# Nanobody variants against a protein-disulfide reductase from an unclassified Rotaria

Target, protein-disulfide reductase (possibly one domain of it): MIFSELLGETLLQNNDSGNESNEISTNQLNGKTVALYFSAHWCPPCRNFTSKLAKIFKEIKNELKDKFDIVFISCDEDQASFDEYFKEMPWKALPFSGILDRSFIFK

Starting nanobody, the first incumbent: QVQLQESGGGLVQAGGSLRLSCAVSGITDNNYVMYWYRQAPGKQRELVAIIYRRGTTNYADSAKGRFTISRDNTKNTVYLQMDNLKPEDTAVYYCNAFYELGNYWGQGTQVTVSS

Backbone model:
Amino acid sequence: MIFSELLGETLLQNNDSGNESNEISTNQLNGKTVALYFSAHWCPPCRNFTSKLAKIFKEIKNELKDKFDIVFISCDEDQASFDEYFKEMPWKALPFSGILDRSFIFK
Amino acid sequence: QVQLQESGGGLVQAGGSLRLSCAVSGITDNNYVMYWYRQAPGKQRELVAIIYRRGTTNYADSAKGRFTISRDNTKNTVYLQMDNLKPEDTAVYYCNAFYELGNYWGQGTQVTVSS
Repeated sequence: MIFSELLGETLLQNNDSGNESNEISTNQLNGKTVALYFSAHWCPPCRNFTSKLAKIFKEIKNELKDKFDIVFISCDEDQASFDEYFKEMPWKALPFSGILDRSFIFK
Repeated sequence: QVQLQESGGGLVQAGGSLRLSCAVSGITDNNYVMYWYRQAPGKQRELVAIIYRRGTTNYADSAKGRFTISRDNTKNTVYLQMDNLKPEDTAVYYCNAFYELGNYWGQGTQVTVSS
């Protein structure tokens, strides 16, 4: 419930292979510790870090994933850049259309 | 190190205009996205406008048609032109930059719109 006030009602999640994404309820974050990951495809240091973080996140046991998650908050300029970059991520994302609704994230 | 400094706030009558500036130091390649936020007393901080590296902009509904964000890369400065100001625009205005995995904030500048 608290996360939906911060992030809106809907997040994106990739399937296991990373070739397609679905809308899911933000309520799936309830009870977890959540890291907000600000990143952009145009940012080379970001892409390098994303690659390393994705590997670590995939190696975490399911029990830790039940207690922890990451939500990608895009600083990309358009939907296409967001879509391409998010394919590299095994965690959740704020929909690109939700950029203007994230006003309280930076309190 | 990256630093942001807002200026241009003040007291203005309803219907008036102000231009806020956000001076950026510590970034020389212009590869940052700039956001303007505002926070009224007792309210959550809200996004007002975005300007991306290549100049594309986005605005919150409350700002559309009245506010214009722009950037001057030669001065390393981002502006928020605020026209037709209303008492509800009274807030502390902050600039925020995303640069190389970092988020940087200015200290804020007060805008007060009197009726």

Every structure and every outcome below was computed by a prediction model, and none has been tested at the bench. Residues are numbered sequentially along each chain.

## R53→Q

In this binder, R53→Q was predicted to reduce binding by a large margin. R53 lies in CDR2, where it packed against the target's W42 and formed a salt bridge with the target's E77. The model gave no reliable placement for Q53. Glutamine is neutral and cannot keep a salt bridge, which may have contributed to the loss. The starting design remained the incumbent.

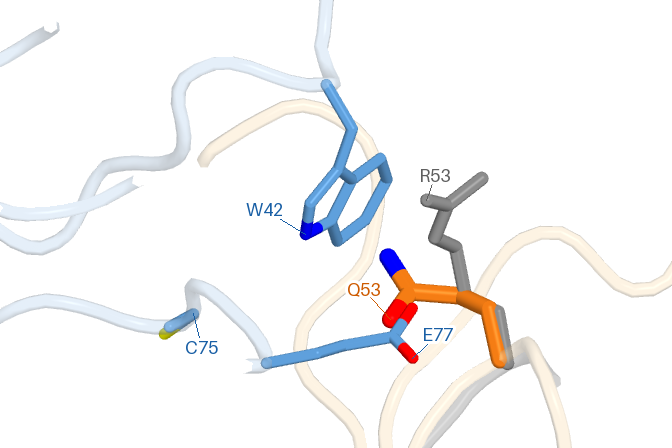
Close-up of R53→Q laid onto the earlier design's pose, with target residues W42, C75 and E77; the old side chain is gray, the new one orange and the target blue. Throughout, dashed lines are the polar contacts of just the one model drawn; a bond that most other predictions lack is treated as absent in the text.

## Y32→I/Y59→W

Regarding the target, the Y32→I/Y59→W variant was predicted to be a far worse binder than the incumbent. Y32, in CDR1, had only grazed the target's W42, and Y59, in CDR2, had only grazed the target's L100. Neither replacement was placed with confidence. Contacts this slight do not explain so large a loss, and the pair cannot show which mutation was responsible. The incumbent was unchanged.

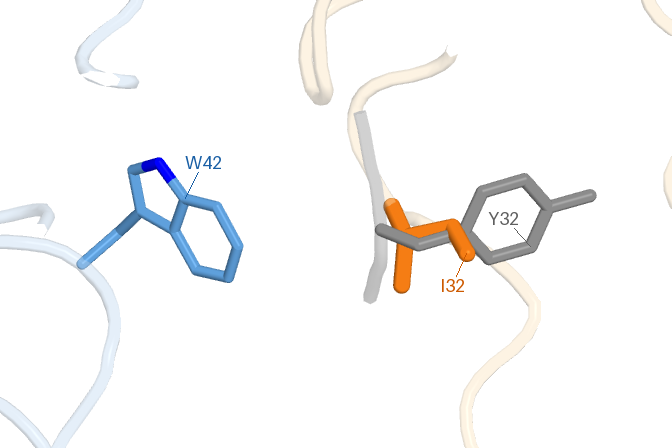
Close-up of Y32→I laid onto the earlier design's pose, with target residue W42.

## I50→V

The complex formed by the target and the binder bearing I50→V was predicted to be about as tight as the incumbent's. I50, in CDR2, packed against the target's L100. The shorter valine made only marginal contact there, and the binder's R54 no longer packed against the target's E77. Valine is still a branched, nonpolar side chain, which may be why the change was tolerated. With no gain to carry forward, isoleucine was kept.

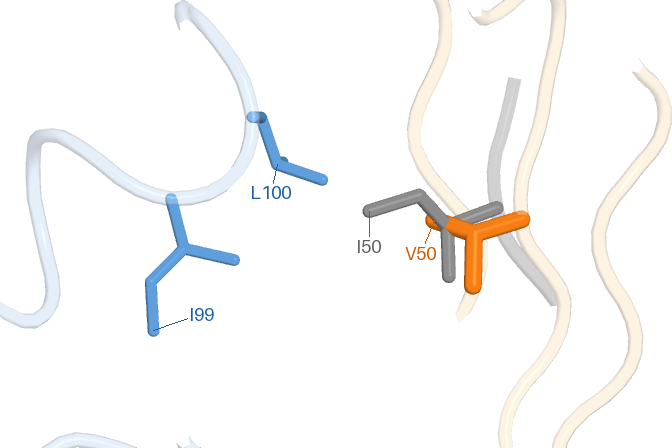
Close-up of I50→V, with target residues I99 and L100.

## T56→I

T56→I was predicted to make binding much weaker. T56 sits in CDR2 and had only a light contact with the target's E77. The model could not settle on a position for I56. Isoleucine lacks threonine's hydroxyl and is a poorer neighbor for a charged glutamate, a plausible reason for the loss. T56 stayed in the incumbent.

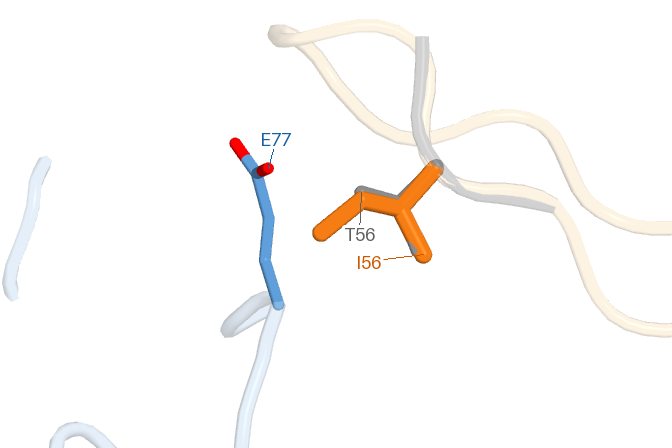
Close-up of T56→I laid onto the earlier design's pose, with target residue E77.

## F98→I

In this binder, F98→I was predicted to reduce binding severely. F98, in CDR3, packed against five target residues: F38, S39, W42, C46 and C75. No dependable pose emerged for I98. Isoleucine is nonpolar too but has no aromatic ring, so the loss suggests that hydrophobicity alone was not enough at this position. The incumbent kept F98.

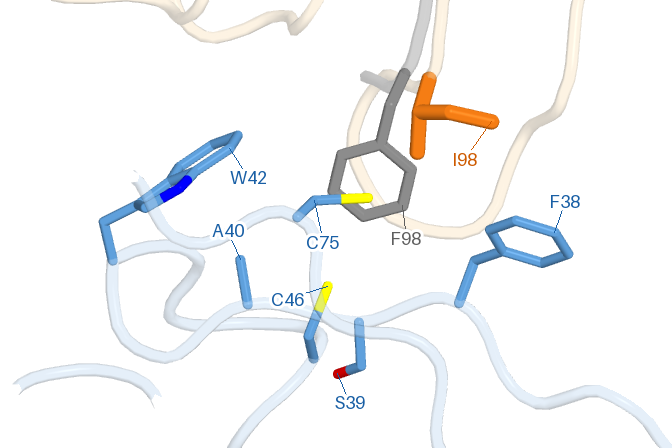
Close-up of F98→I, with target residues F38, S39, A40, W42, C46 and C75.

## I50→M/Y52→R

Regarding the target, the I50→M/Y52→R variant was predicted to be a far worse binder than the incumbent. Both residues are in CDR2: I50 packed against the target's L100, and Y52 against the target's D76 and E77. Neither new side chain was confidently placed. Arginine's positive charge might seem suited to two acidic residues, but the change also removed an aromatic ring. Because the mutations came together, their effects cannot be separated. Neither was carried forward.

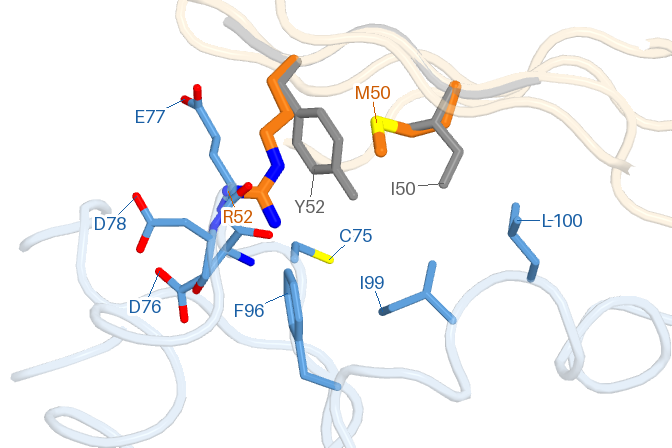
Close-up of I50→M/Y52→R laid onto the earlier design's pose, with target residues C75, D76, E77, D78, F96, I99 and L100.

## R54→N

The complex formed by the target and the binder bearing R54→N was predicted to be far looser than the incumbent's. R54, in CDR2, packed against the target's E77, and N54 had no trustworthy placement. Asparagine is shorter and uncharged, so it would lose any attraction to the glutamate. That is at best a partial explanation, since I50→V lost the same R54 packing at no predicted cost. R54 was retained.

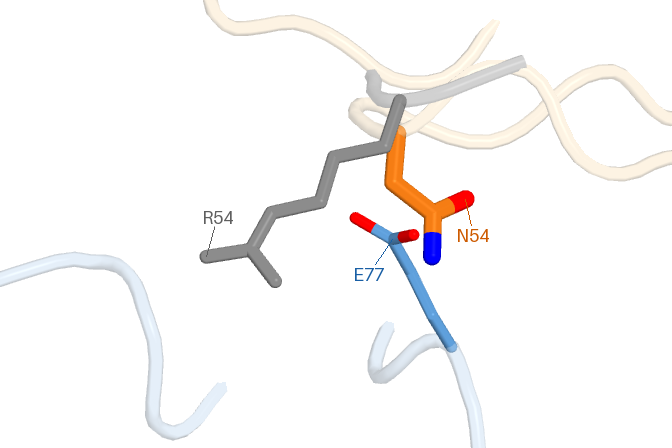
Close-up of R54→N laid onto the earlier design's pose, with target residue E77.

## Y35→R

Y35→R was predicted to make binding weaker. Y35, in CDR1, formed a hydrogen bond with the target's R102. R35 lost that bond and made only slight contact with the target's F38 and C75. Putting a second positive charge near R102 probably introduced repulsion as well. The incumbent still carried Y35.

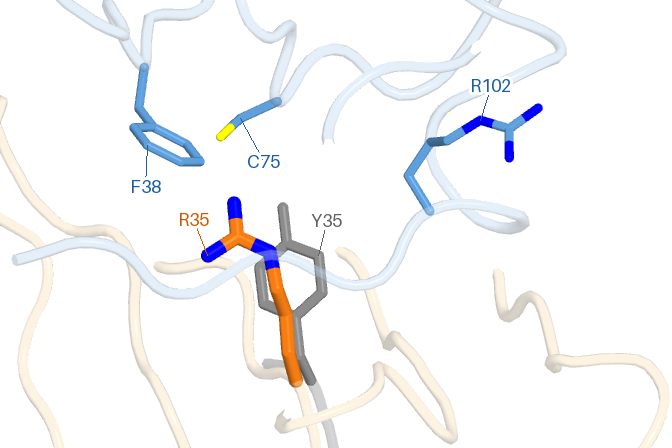
Close-up of Y35→R, with target residues F38, C75 and R102.

## N103→M

In this binder, N103→M was predicted to boost binding. N103, in CDR3, had only brushed the target's F38, whereas M103 packed against it. A nonpolar side chain is a better match than a polar amide for a phenylalanine, which likely helped. The gain came even though R53 lost its salt bridge with the target's E77 and R54 lost its packing there. The variant with M103 became the incumbent.

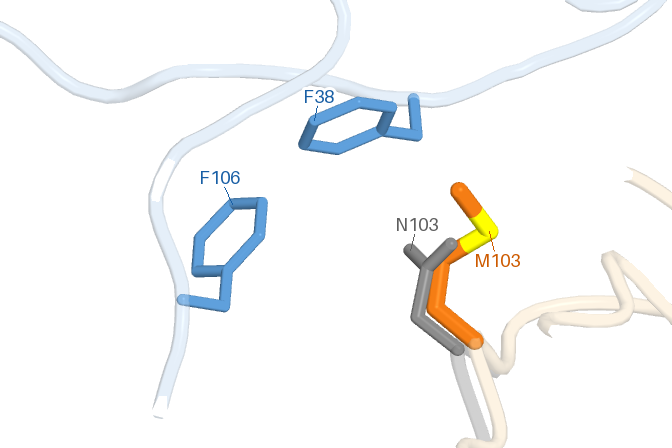
Close-up of N103→M, with target residues F38 and F106.

## N58→A

Regarding the target, the N58→A variant was predicted to be about as good a binder as the incumbent. N58, in CDR2, packed against the target's L100, and the smaller A58 did the same. Elsewhere, the R53 salt bridge with the target's E77 returned and F98 gained packing on C46, while the binder's E100 lost its packing on P45. The preserved contact with L100 fits the neutral result. N58 was kept.

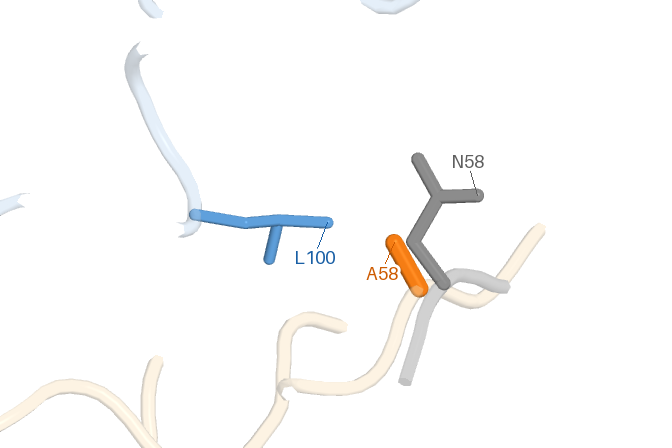
Close-up of N58→A, with target residue L100.

## R53→K/Y59→K

The complex formed by the target and the binder bearing R53→K/Y59→K was predicted to be looser than the incumbent's. K53 still packed against the target's W42, as R53 had. Y59 had touched the target's L100 lightly, and K59 held no steady contact. F98 gained packing on the target's C46. These modest changes do not clearly account for the loss, and the two mutations were not tested apart. Both were dropped.

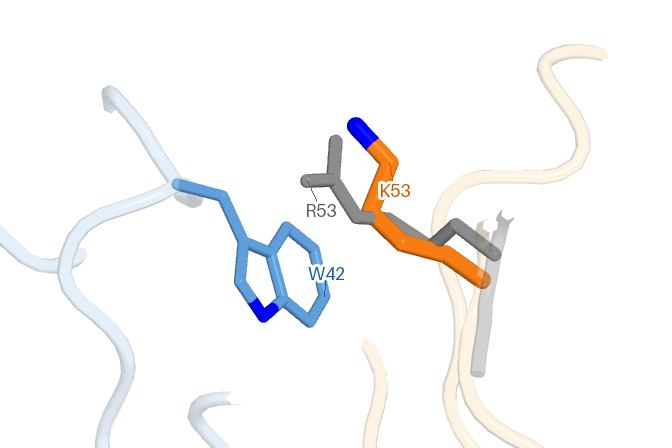
Close-up of R53→K, with target residue W42.

## F98→Y

F98→Y was predicted to make binding weaker. Y98 kept the packing of F98 on the target's F38, S39, W42 and C75, and its side chain added a hydrogen bond to the backbone of F38. W105 also gained packing on K107, while E100 lost its packing on P45. The added hydroxyl may fit poorly in a largely nonpolar pocket, at a cost the new bond did not repay. F98 stayed.

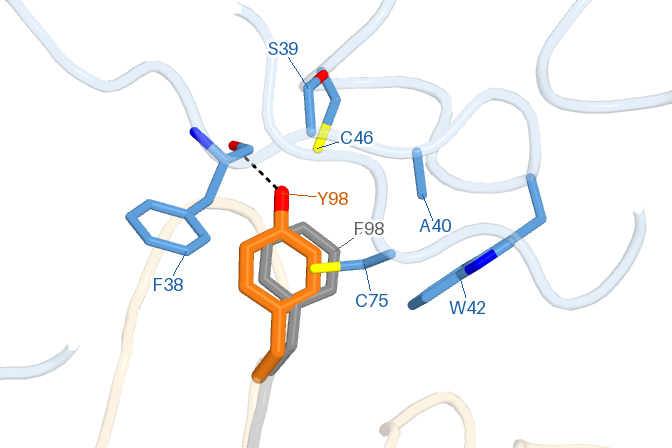
Close-up of F98→Y, with target residues F38, S39, A40, W42, C46 and C75.

## L101→W

In this binder, L101→W was predicted to reduce binding drastically. L101, in CDR3, packed against the target's P45, C46 and F49. W101 kept C46 and F49 but lost P45, and the binder's E100 lost P45 too. R53 and R54 both regained contact with the target's E77, which did not rescue the variant. Tryptophan's bulk may be too much for a site that suits leucine. The incumbent kept L101.

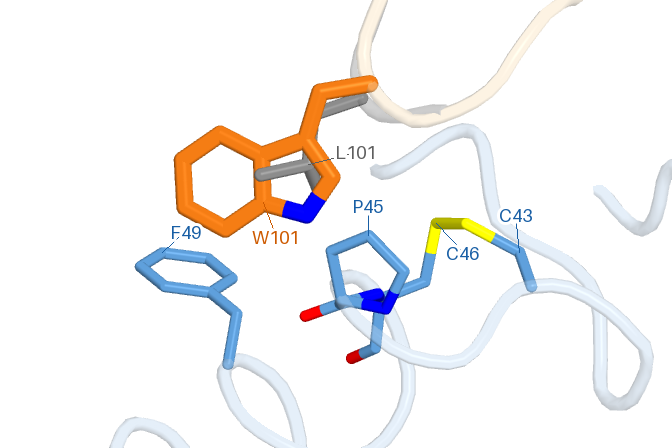
Close-up of L101→W, with target residues C43, P45, C46 and F49.

## R53→Q/M103→W

Regarding the target, the R53→Q/M103→W variant was predicted to be a better binder than the incumbent. R53 had packed against the target's W42; Q53 kept that packing and added a hydrogen bond to the same residue. M103 had packed against the target's F38, and W103 reached both F38 and C75. F98 gained C46 and L101 gained Y37, while L47 lost L100. The larger aromatic surface of W103 may have helped, but the pair does not isolate either mutation. Both were carried into the new incumbent.

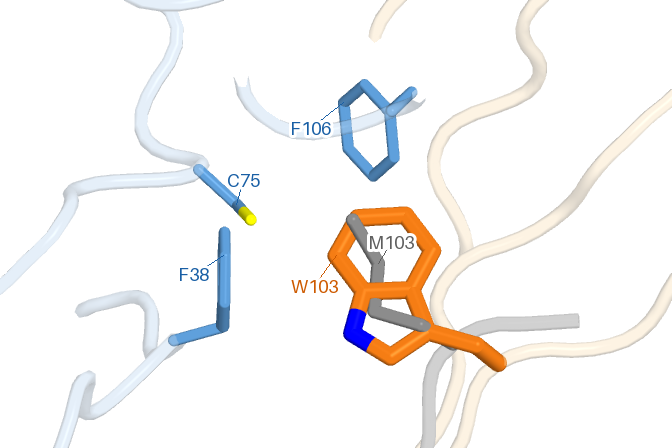
Close-up of M103→W, with target residues F38, C75 and F106.

## I50→F

The complex formed by the target and the binder bearing I50→F was predicted to be far looser than the incumbent's. In this incumbent, I50 had no steady contact with the target, and F50 could not be placed with confidence. No lost contact therefore explains the result, though the bulkier ring may have been hard to accommodate. I50 was kept.

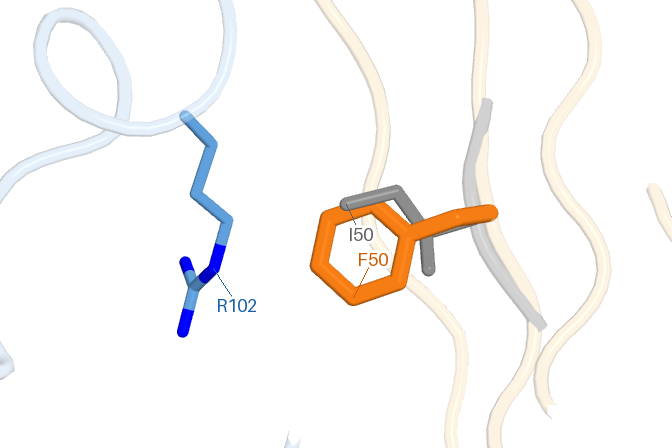
Close-up of I50→F laid onto the earlier design's pose, with target residue R102.

## Y52→W

Y52→W was predicted to make binding stronger. Y52 packed against the target's D76 and E77; W52 kept both and added I99. I50 and N58 also gained packing on I99, and L47 regained L100, while T56 lost its packing on E77. Tryptophan's larger nonpolar surface probably suited the added contact with isoleucine. The variant with W52 became the incumbent.

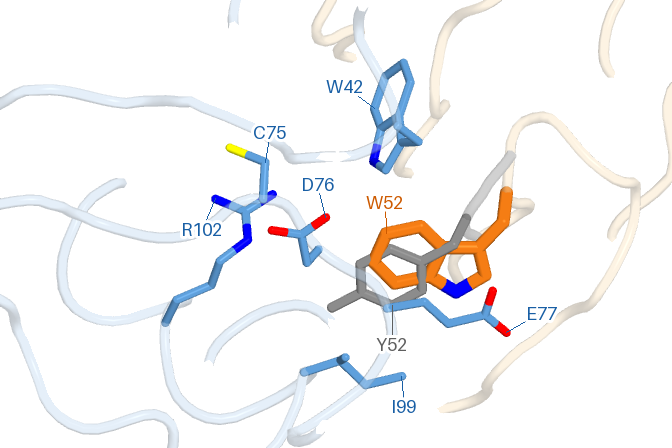
Close-up of Y52→W, with target residues W42, C75, D76, E77, I99 and R102.

## V33→T/T56→I

In this binder, V33→T/T56→I was predicted to reduce binding by a wide margin. V33, in CDR1, packed against the target's W42, and T56 now formed a hydrogen bond with the target's E77. Neither replacement had a confident pose. Isoleucine cannot make a side-chain hydrogen bond, and T56→I had also failed alone in the starting design. The contribution of V33→T remains unknown. Neither mutation was kept.

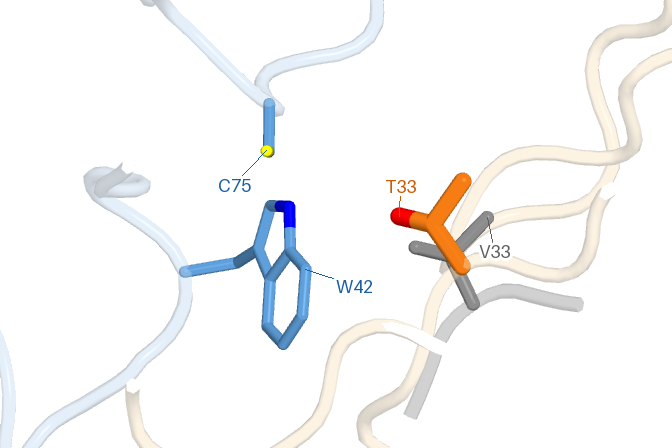
Close-up of V33→T, with target residues W42 and C75.

## Overall best design

The best design carried Y52→W, R53→Q and N103→W, and was predicted to bind far better than the starting nanobody. Its modelled interface was only moderately confident.

Best nanobody: QVQLQESGGGLVQAGGSLRLSCAVSGITDNNYVMYWYRQAPGKQRELVAIIWQRGTTNYADSAKGRFTISRDNTKNTVYLQMDNLKPEDTAVYYCNAFYELGWYWGQGTQVTVSS

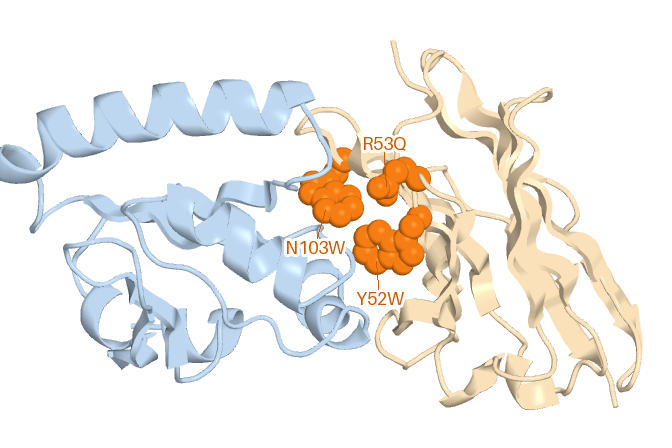
The whole complex, with the target in pale blue, the binder in pale orange and the side chains that differ from the start as orange spheres.

## What this target wants from a binder

The predictions favor a nonpolar, largely aromatic CDR3. F98 sits among the target's F38, S39, W42, C46 and C75, and both isoleucine and tyrosine were worse there. L101 should stay leucine, since tryptophan was much worse. Position 103 favors nonpolar side chains: methionine improved on asparagine, and tryptophan came with a further gain, though alongside R53→Q. In the best design, W103 packs on F38, C75 and F106.

CDR2 needs a mixture. Tryptophan at 52 is favored beside D76, E77 and I99. Position 50 accepts isoleucine or valine, but phenylalanine was much worse, and methionine failed in a pair that leaves its own effect open. T56 and R54 are best kept near the acidic E77, where the best design has a hydrogen bond and a salt bridge, respectively. Position 58 tolerated alanine.

Position 53 depends on its surroundings: glutamine was much worse in the starting design, yet part of an improvement once paired with W103. In CDR1, Y35 is preferred to arginine, which would sit near the target's positively charged R102. V33 packs on W42, but its importance was never isolated.

The main things to avoid are losing the ring at 98, adding bulk at 50 or 101, and replacing the polar or charged side chains that face E77. Counting contacts is not enough: some variants gained contacts and were still predicted to bind less well.